# Side-chain changes in a minibinder against FabY

The target was the N-acetyltransferase domain of the probable acyltransferase FabY from Escherichia coli O157:H7. Its binding site combined helices, strands and loops, and the binder was a 63-residue miniprotein with three helices.

Target sequence: YHLRVPQTEEELERYYQFRWEMLRKPLHQPKGSERDAWDAMAHHQMVVDEQGNLVAVGRLYINADNEASIRFMAVHPDVQDKGLGTLMAMTLESVARQEGVKRVTCSAREDAVEFFAKLGFVNQGEITTPTTTPIRHFLMIKPVA

Starting binder: MAALEERMRRHMKNKYGLPDEKISELYEYFVEIEKKGEYPEGARTAAEFLDRIYEEYKARKGR

Structure prediction before any mutation:
């Protein structure tokens, strides 16, 4: 597996298509719902296998208060037991530290809360999401020095 | 200086030659729309995004 930053138009198209396929399509949400305005200013990461197939994605956005958020993390279901979620989260946290932020947050789906907790994120409580499905999300925060 | 502010200042100075005072006003506008979640749509790059923020700012001020 290889960490990559999507840079070319084709890489970005594959990156956003993967995001939609993993996170929006199963929720019956339309094309375009996988993107938001923050994507233009965010840091993006992807993992490819040895054949160049995209197997994981994630985003780090650093807001005006210099707080970083991890969003749009997904790992292809066929490779979930390979530690790629941990690799992605740690990579995005490393980007946050390089940018000098004070803490990293995420909007964790209910089934990801334990994953982020094991990485040192602390659950702050349930948040409201704009989705049309009853998937519960939680704000989680990890302080950095 | 926040990472976003530094990126905006660099872009606005390089492309538009804006003075620091004007960029600070633009950054205050940017912070406002970030808190509201009201970013302009359709930008594919940071440069395009920052250009659209500037256009919206000018339109709001009535240039």
């Amino acid at each position: 597996y290889h960490l990559r930053v999507p840079q070319t138009e084709e890489e970005l198209e594959r990156y956003y298509q993967f995001r939609w396929e993993m996170l929006r399509k199963p929720l019956h949400q339309p094309k375009g719902s996988e993107r938001d305005a923050w994507d233009a200013m965010a840091h993006h990461q992807m993992v490819v296998d040895e054949q160049g197939n995209l197997v994981a994605v994630g985003r780090l956005y650093i807001n005006a208060d210099n707080e970083a958020s991890i969003r749009f993390m997904a790992v292809h279901p066929d490779v979930q037991d390979k530690g790629l979620g941990t690799l992605m989260a740690m990579t995005l946290e490393s980007v946050a530290r390089q940018e000098g932020v004070k803490r990293v947050t995420c909007s964790a789906r209910e089934d990801a809360v334990e994953f982020f907790a094991k990485l040192g994120f602390v659950n702050q409580g349930e948040i409201t999401t704009p989705t049309t499905t009853p998937i519960r999300h939680f704000l989680m925060i990890k302080p950095v020095a | 200086m926040a990472a976003l502010e530094e990126r905006m200042r660099r872009h606005m100075k390089n492309k538009y030659g804006l003075p620091d005072e004007k960029i600070s006003e633009l950054y205050e506008y940017f912070v406002e729309i970030e808190k509201k979640g009201e970013y302009p749509e359709g930008a594919r790059t940071a440069a395009e995004f920052l250009d659209r923020i500037y256009e919206e700012y000018k339109a709001r001020k009535g240039r």

On the target, the site included a helical patch (Ala37, Trp38, Ala40 and Met41), a strand-and-loop segment from Tyr61 to Asn66, and charged residues such as Glu9, Arg35 and Glu99. All structures and outcomes here were computed, and none was measured in an experiment. Each variant was compared with the parent sequence, meaning the best design up to that point.

## 1. R7A

R7A was predicted to weaken binding severely. Arg7, in the binder's first helix, had lain against target Met41 and hydrogen-bonded to its backbone. Alanine lacks both the reach and the side-chain donors, which may explain why the variant could not be placed reliably on the target.

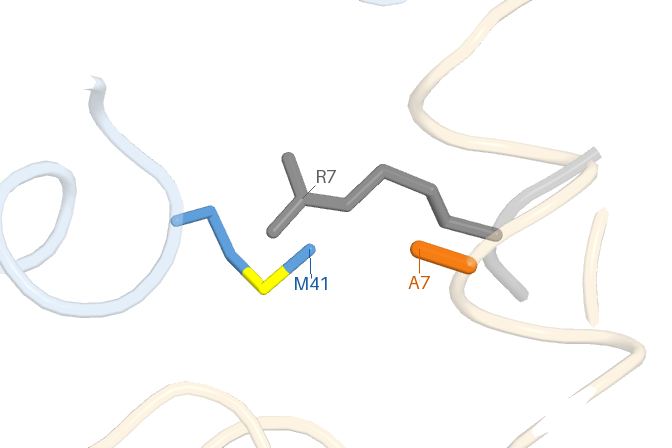
R7A near target Met41, with the old side chain gray, the new one orange and target residues blue. Throughout, dashed lines are the polar contacts of just the one model drawn; only those that persist from model to model count as bonds in the text.

## 2. E6R and Y27W

Predicted affinity was higher with E6R and Y27W, and this variant became the parent sequence. In the binder's first helix, Glu6 had lacked a steady partner, while Arg6 just grazed target Glu99. In its second helix, Trp27 packed against target Ala64, replacing Tyr27's hydrogen bond to that residue's backbone. Either better charge matching or the larger ring could have contributed, but neither change was tried alone.

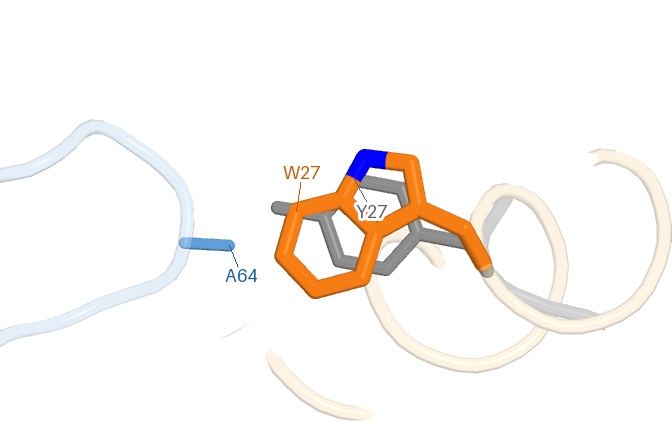
Y27W beside target Ala64.

## 3. R7F and T45W

Together, R7F and T45W were expected to hurt badly. Binder Arg7 had bonded to the backbone of target Met41, and loop residue Thr45 had only brushed target Ala40. No convincing complex emerged for the variant. Losing the arginine was a plausible cause, given R7A, although a bulky tryptophan in the loop may also have interfered.

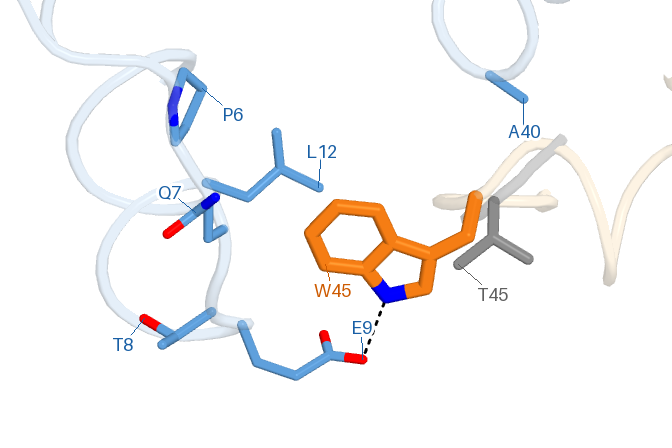
T45W with target Pro6, Gln7, Thr8, Glu9, Leu12 and Ala40.

## 4. A46L

A46L was predicted to destabilize the complex greatly. Ala46, in the binder's third helix, had shared a backbone-to-backbone hydrogen bond with target Ala40, whereas the leucine variant had no dependable binding geometry. Such a bond draws two main chains close, probably leaving little room for a large side chain.

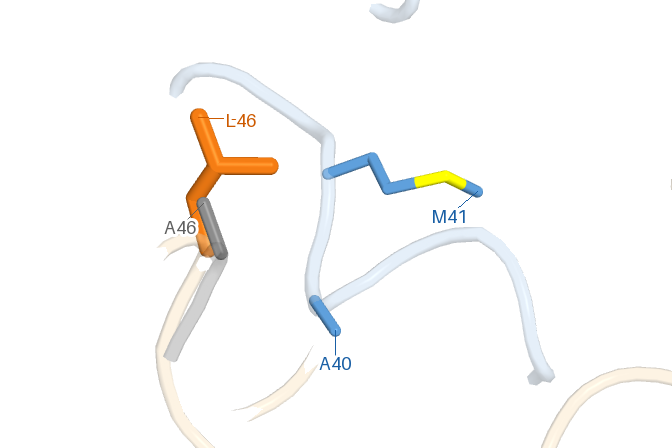
A46L next to target Ala40 and Met41.

## 5. E34T

With E34T, predicted affinity was far lower. From the binder's second helix, Glu34 had hydrogen-bonded to target Tyr61 and the Ala64 backbone while resting against Trp38, Asn63 and Ala64. The variant's placement was uncertain, and threonine was probably too short to span those partners.

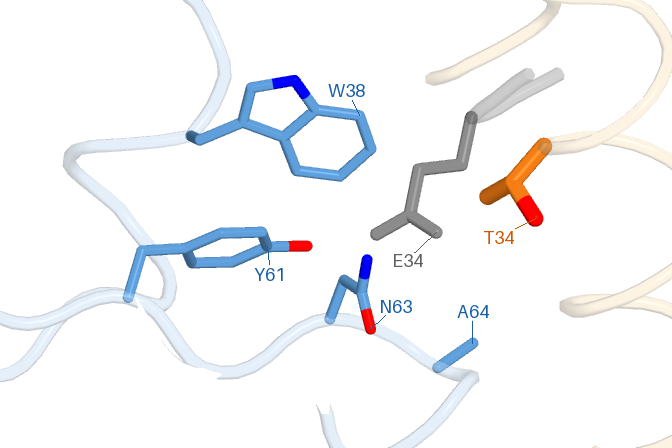
E34T among target Trp38, Tyr61, Asn63 and Ala64.

## 6. G62A

G62A was predicted to be tolerated, with essentially no gain or loss, and was not carried forward. Neither glycine nor alanine made steady target contact from this position near the binder's C-terminus, consistent with the neutral result.

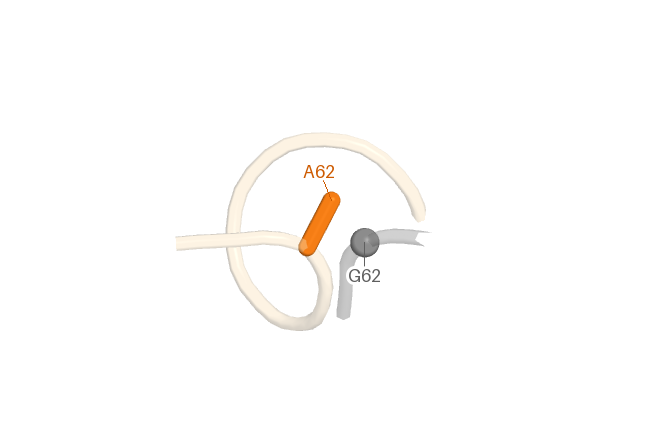
G62A, with no target residue close enough to be drawn.

## 7. A43I

A43I was expected to help, and it joined the parent sequence. Ala43, in a binder loop, had only skimmed target Arg35 and Ala40, but isoleucine packed against Ala40. Elsewhere, binder Glu41 gained contact with target Asp36, and binder Leu4 lost contact with target Ile62. The larger hydrophobic side chain may have seated the loop better.

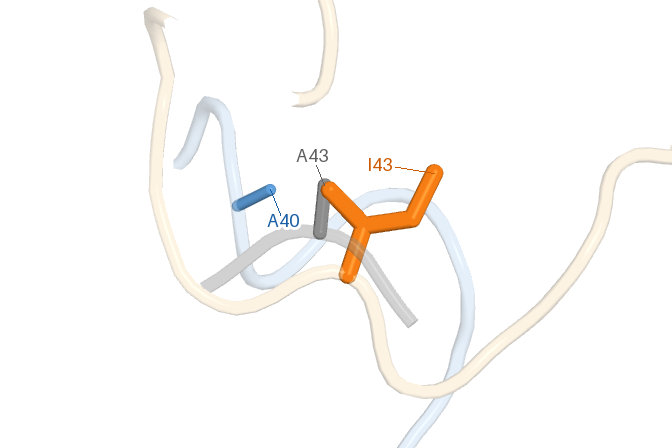
A43I beside target Ala40.

## 8. A46S

Predicted affinity fell with A46S. Binder Ala46's main-chain hydrogen bond to target Ala40 disappeared, and serine made only glancing contact with Ala40 and Met41. Even an added hydroxyl seemed to disturb this close approach, though less than leucine had.

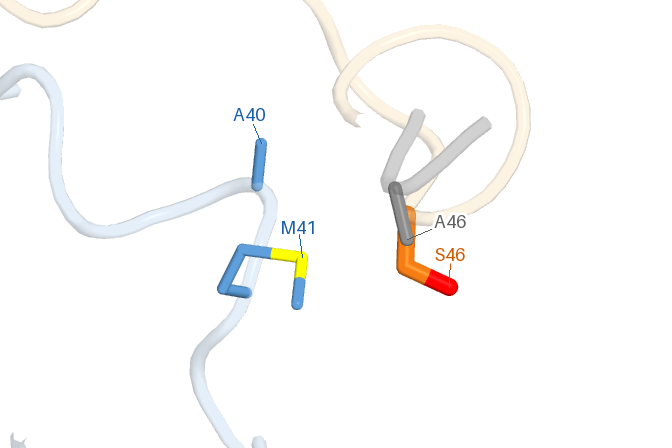
A46S with target Ala40 and Met41.

## 9. Y39L

Y39L was predicted to strengthen binding and was carried forward. In the binder's loop, Tyr39 had rested on target Ala37, whereas leucine lay against Trp38. Binder Phe30 and Glu34 lost their contacts with Trp38, as did binder Glu41 with target Asp36. A good fit between leucine and the indole ring may have outweighed those losses.

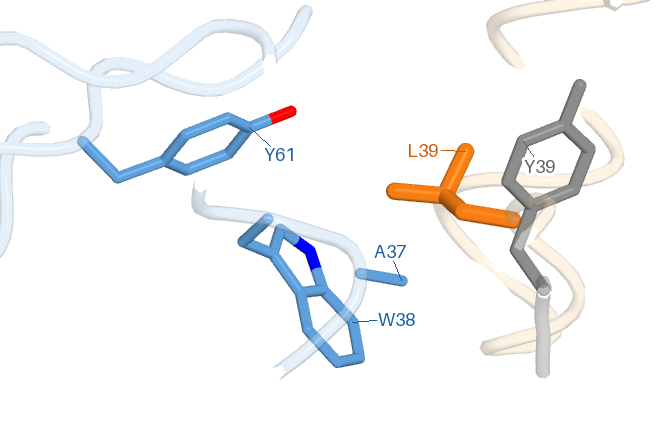
Y39L near target Ala37, Trp38 and Tyr61.

## 10. E34F

E34F was predicted to be highly damaging. Binder Glu34 had contacted target Tyr61, Asn63 and Ala64, with hydrogen bonds to Tyr61 and the Ala64 backbone. Phenylalanine, like threonine, gave no trustworthy bound arrangement. That both a small and a large replacement fared poorly suggested a need for hydrogen-bond acceptors at glutamate's reach.

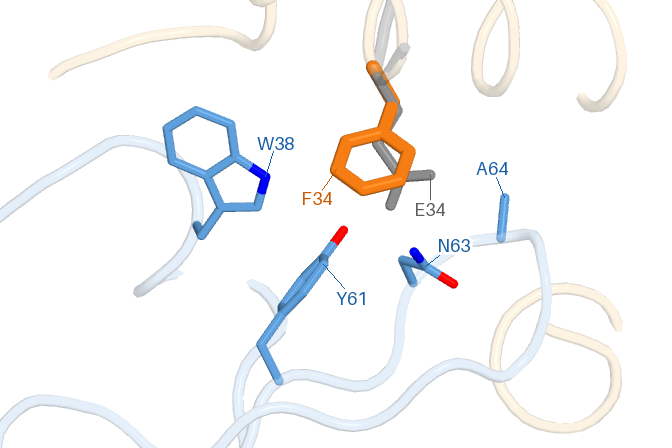
E34F laid onto the earlier design's pose, with target Trp38, Tyr61, Asn63 and Ala64.

## 11. L4T and I43Y

Combining L4T with I43Y lowered predicted affinity. In the binder's first helix, Leu4 had packed against target Met41 and Asn63, while threonine instead hydrogen-bonded to the Ile62 backbone. Binder Ile43 by now only brushed target Arg35 and Ala40, and tyrosine merely grazed Ala40. The new bond may not have repaid the lost packing, but the effects of the two changes could not be separated.

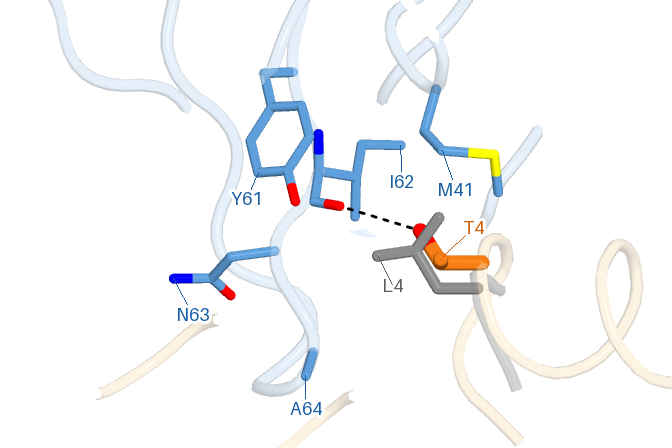
L4T with target Met41, Tyr61, Ile62, Asn63 and Ala64.

## 12. E41M and A46V

The variant with E41M and A46V had much lower predicted affinity. Methionine at binder loop position 41 kept glutamate's contact with target Ala37 and added Asp36. Binder Val46 packed against target Met41 but lost the backbone bond to Ala40, and binder Arg7 stopped packing against that same methionine. The other changes at position 46 made branched valine the likelier cause, although it was not tested alone.

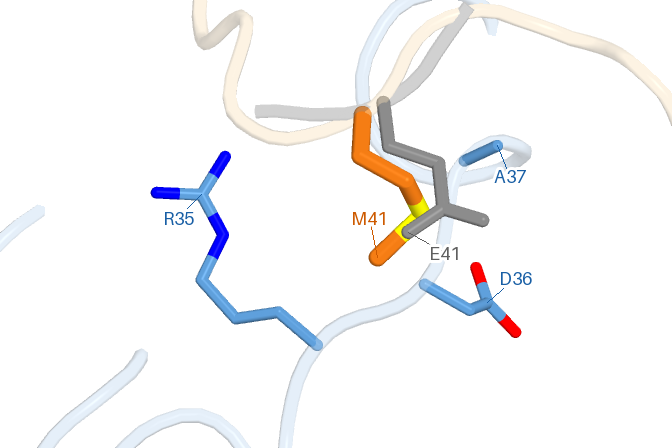
E41M alongside target Arg35, Asp36 and Ala37.

## 13. F49E

F49E was predicted to weaken binding sharply. Phe49, in the binder's third helix, had covered target Ala40 and Met41, and with glutamate the binder could not be positioned with confidence. Burying a carboxylate against these nonpolar side chains would probably be costly.

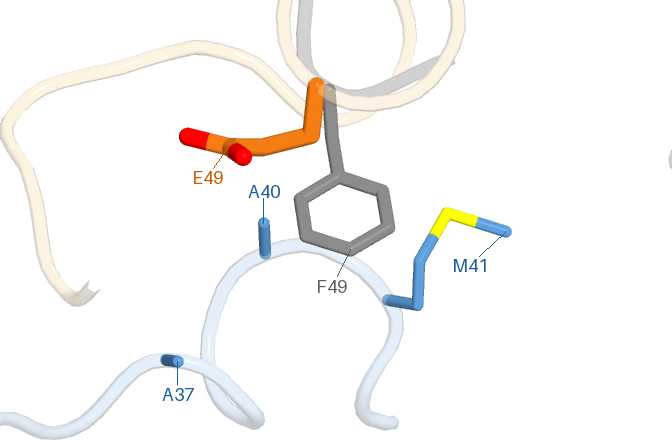
F49E laid onto the earlier design's pose, with target Ala37, Ala40 and Met41.

## 14. M1S

M1S was expected to hurt. The binder's N-terminal Met1 had held no steady contact, while serine formed main-chain hydrogen bonds with target Asn63 and Ala64 and lay against Asn66. Binder Ala3, however, lost its backbone bond to Asn66. That trade may have been unfavorable, but the contacts did not clearly explain the result.

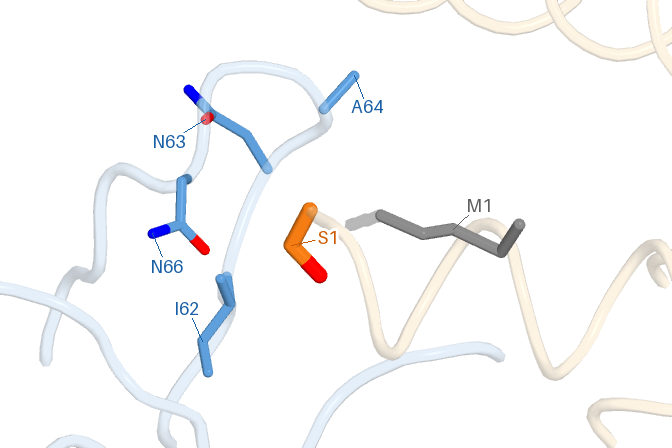
M1S, with the old binder laid onto the new pose, near target Ile62, Asn63, Ala64 and Asn66.

## 15. F49W

A large drop in predicted affinity followed F49W. Tryptophan kept binder Phe49's packing against target Ala40 and Met41 and added a hydrogen bond to the Ala37 backbone, but binder Leu4 lost contact with target Asn63. The bigger ring may have shifted the binder, suggesting that size mattered here as well as hydrophobicity.

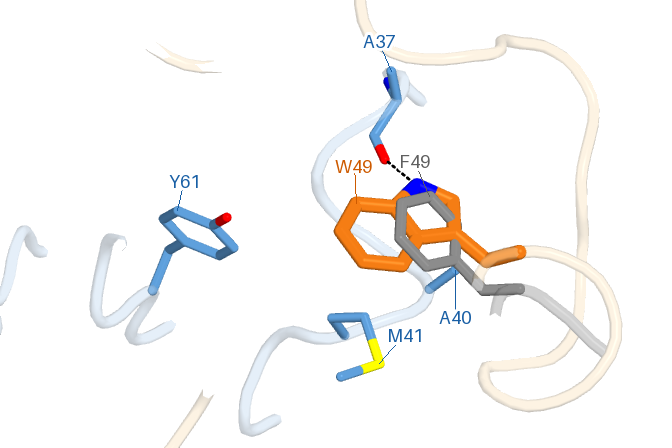
F49W among target Ala37, Ala40, Met41 and Tyr61.

## 16. A3R

A3R was predicted to destabilize the complex. Arginine reached from the binder's first helix to pack against target Glu99 and form a salt bridge, but Ala3's backbone bond to target Asn66 was lost. As with M1S, new contacts apparently did not make up for the arrangement they replaced.

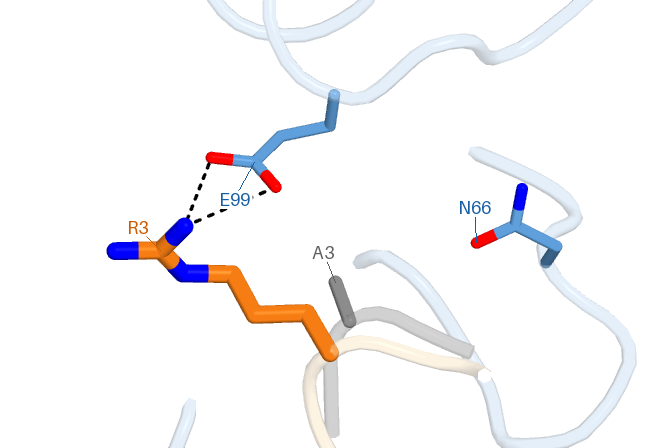
A3R with target Asn66 and Glu99.

## The best design and what the target wants

The best design was variant 9, carrying E6R, Y27W, A43I and Y39L. Its predicted affinity was far higher than the starting binder's, and its interface was modelled with confidence.

Final binder: MAALERRMRRHMKNKYGLPDEKISELWEYFVEIEKKGELPEGIRTAAEFLDRIYEEYKARKGR

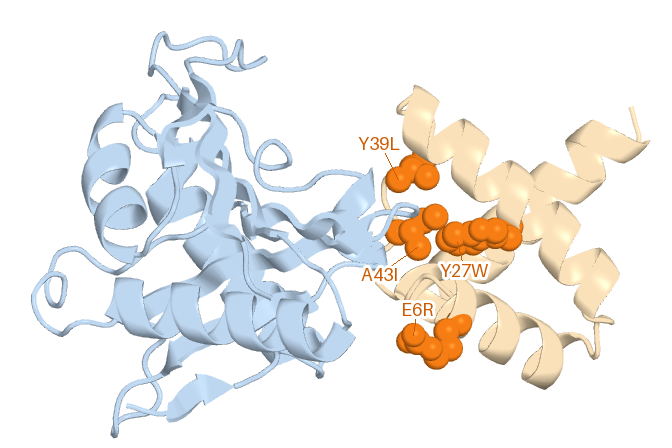
The whole final complex, with the target pale blue, the binder pale orange and side chains that differ from the start as orange spheres.

The predictions favored a binder that closely surrounded target Ala40 and Met41. On the binder, this meant nonpolar Leu4 and Leu50, a phenylalanine-sized ring at position 49, Arg7 reaching the target backbone, and a small alanine at position 46 allowing the main chains to meet. Across target Tyr61 to Asn66, they favored hydrogen bonds from binder Glu34 and the Ala3 backbone, with binder Trp27 and Val31 packing against target Ala64. In the binder's loop, aliphatic Leu39 and Ile43 were preferred, while Arg44, which was never varied, formed a salt bridge with target Glu9.

The predictions argued against replacing binder Arg7 or Glu34, enlarging Ala46, or putting a negative charge or a larger ring at position 49. They also disfavored variants that gained a hydrogen bond or salt bridge at the expense of existing contacts near the binder's N-terminus.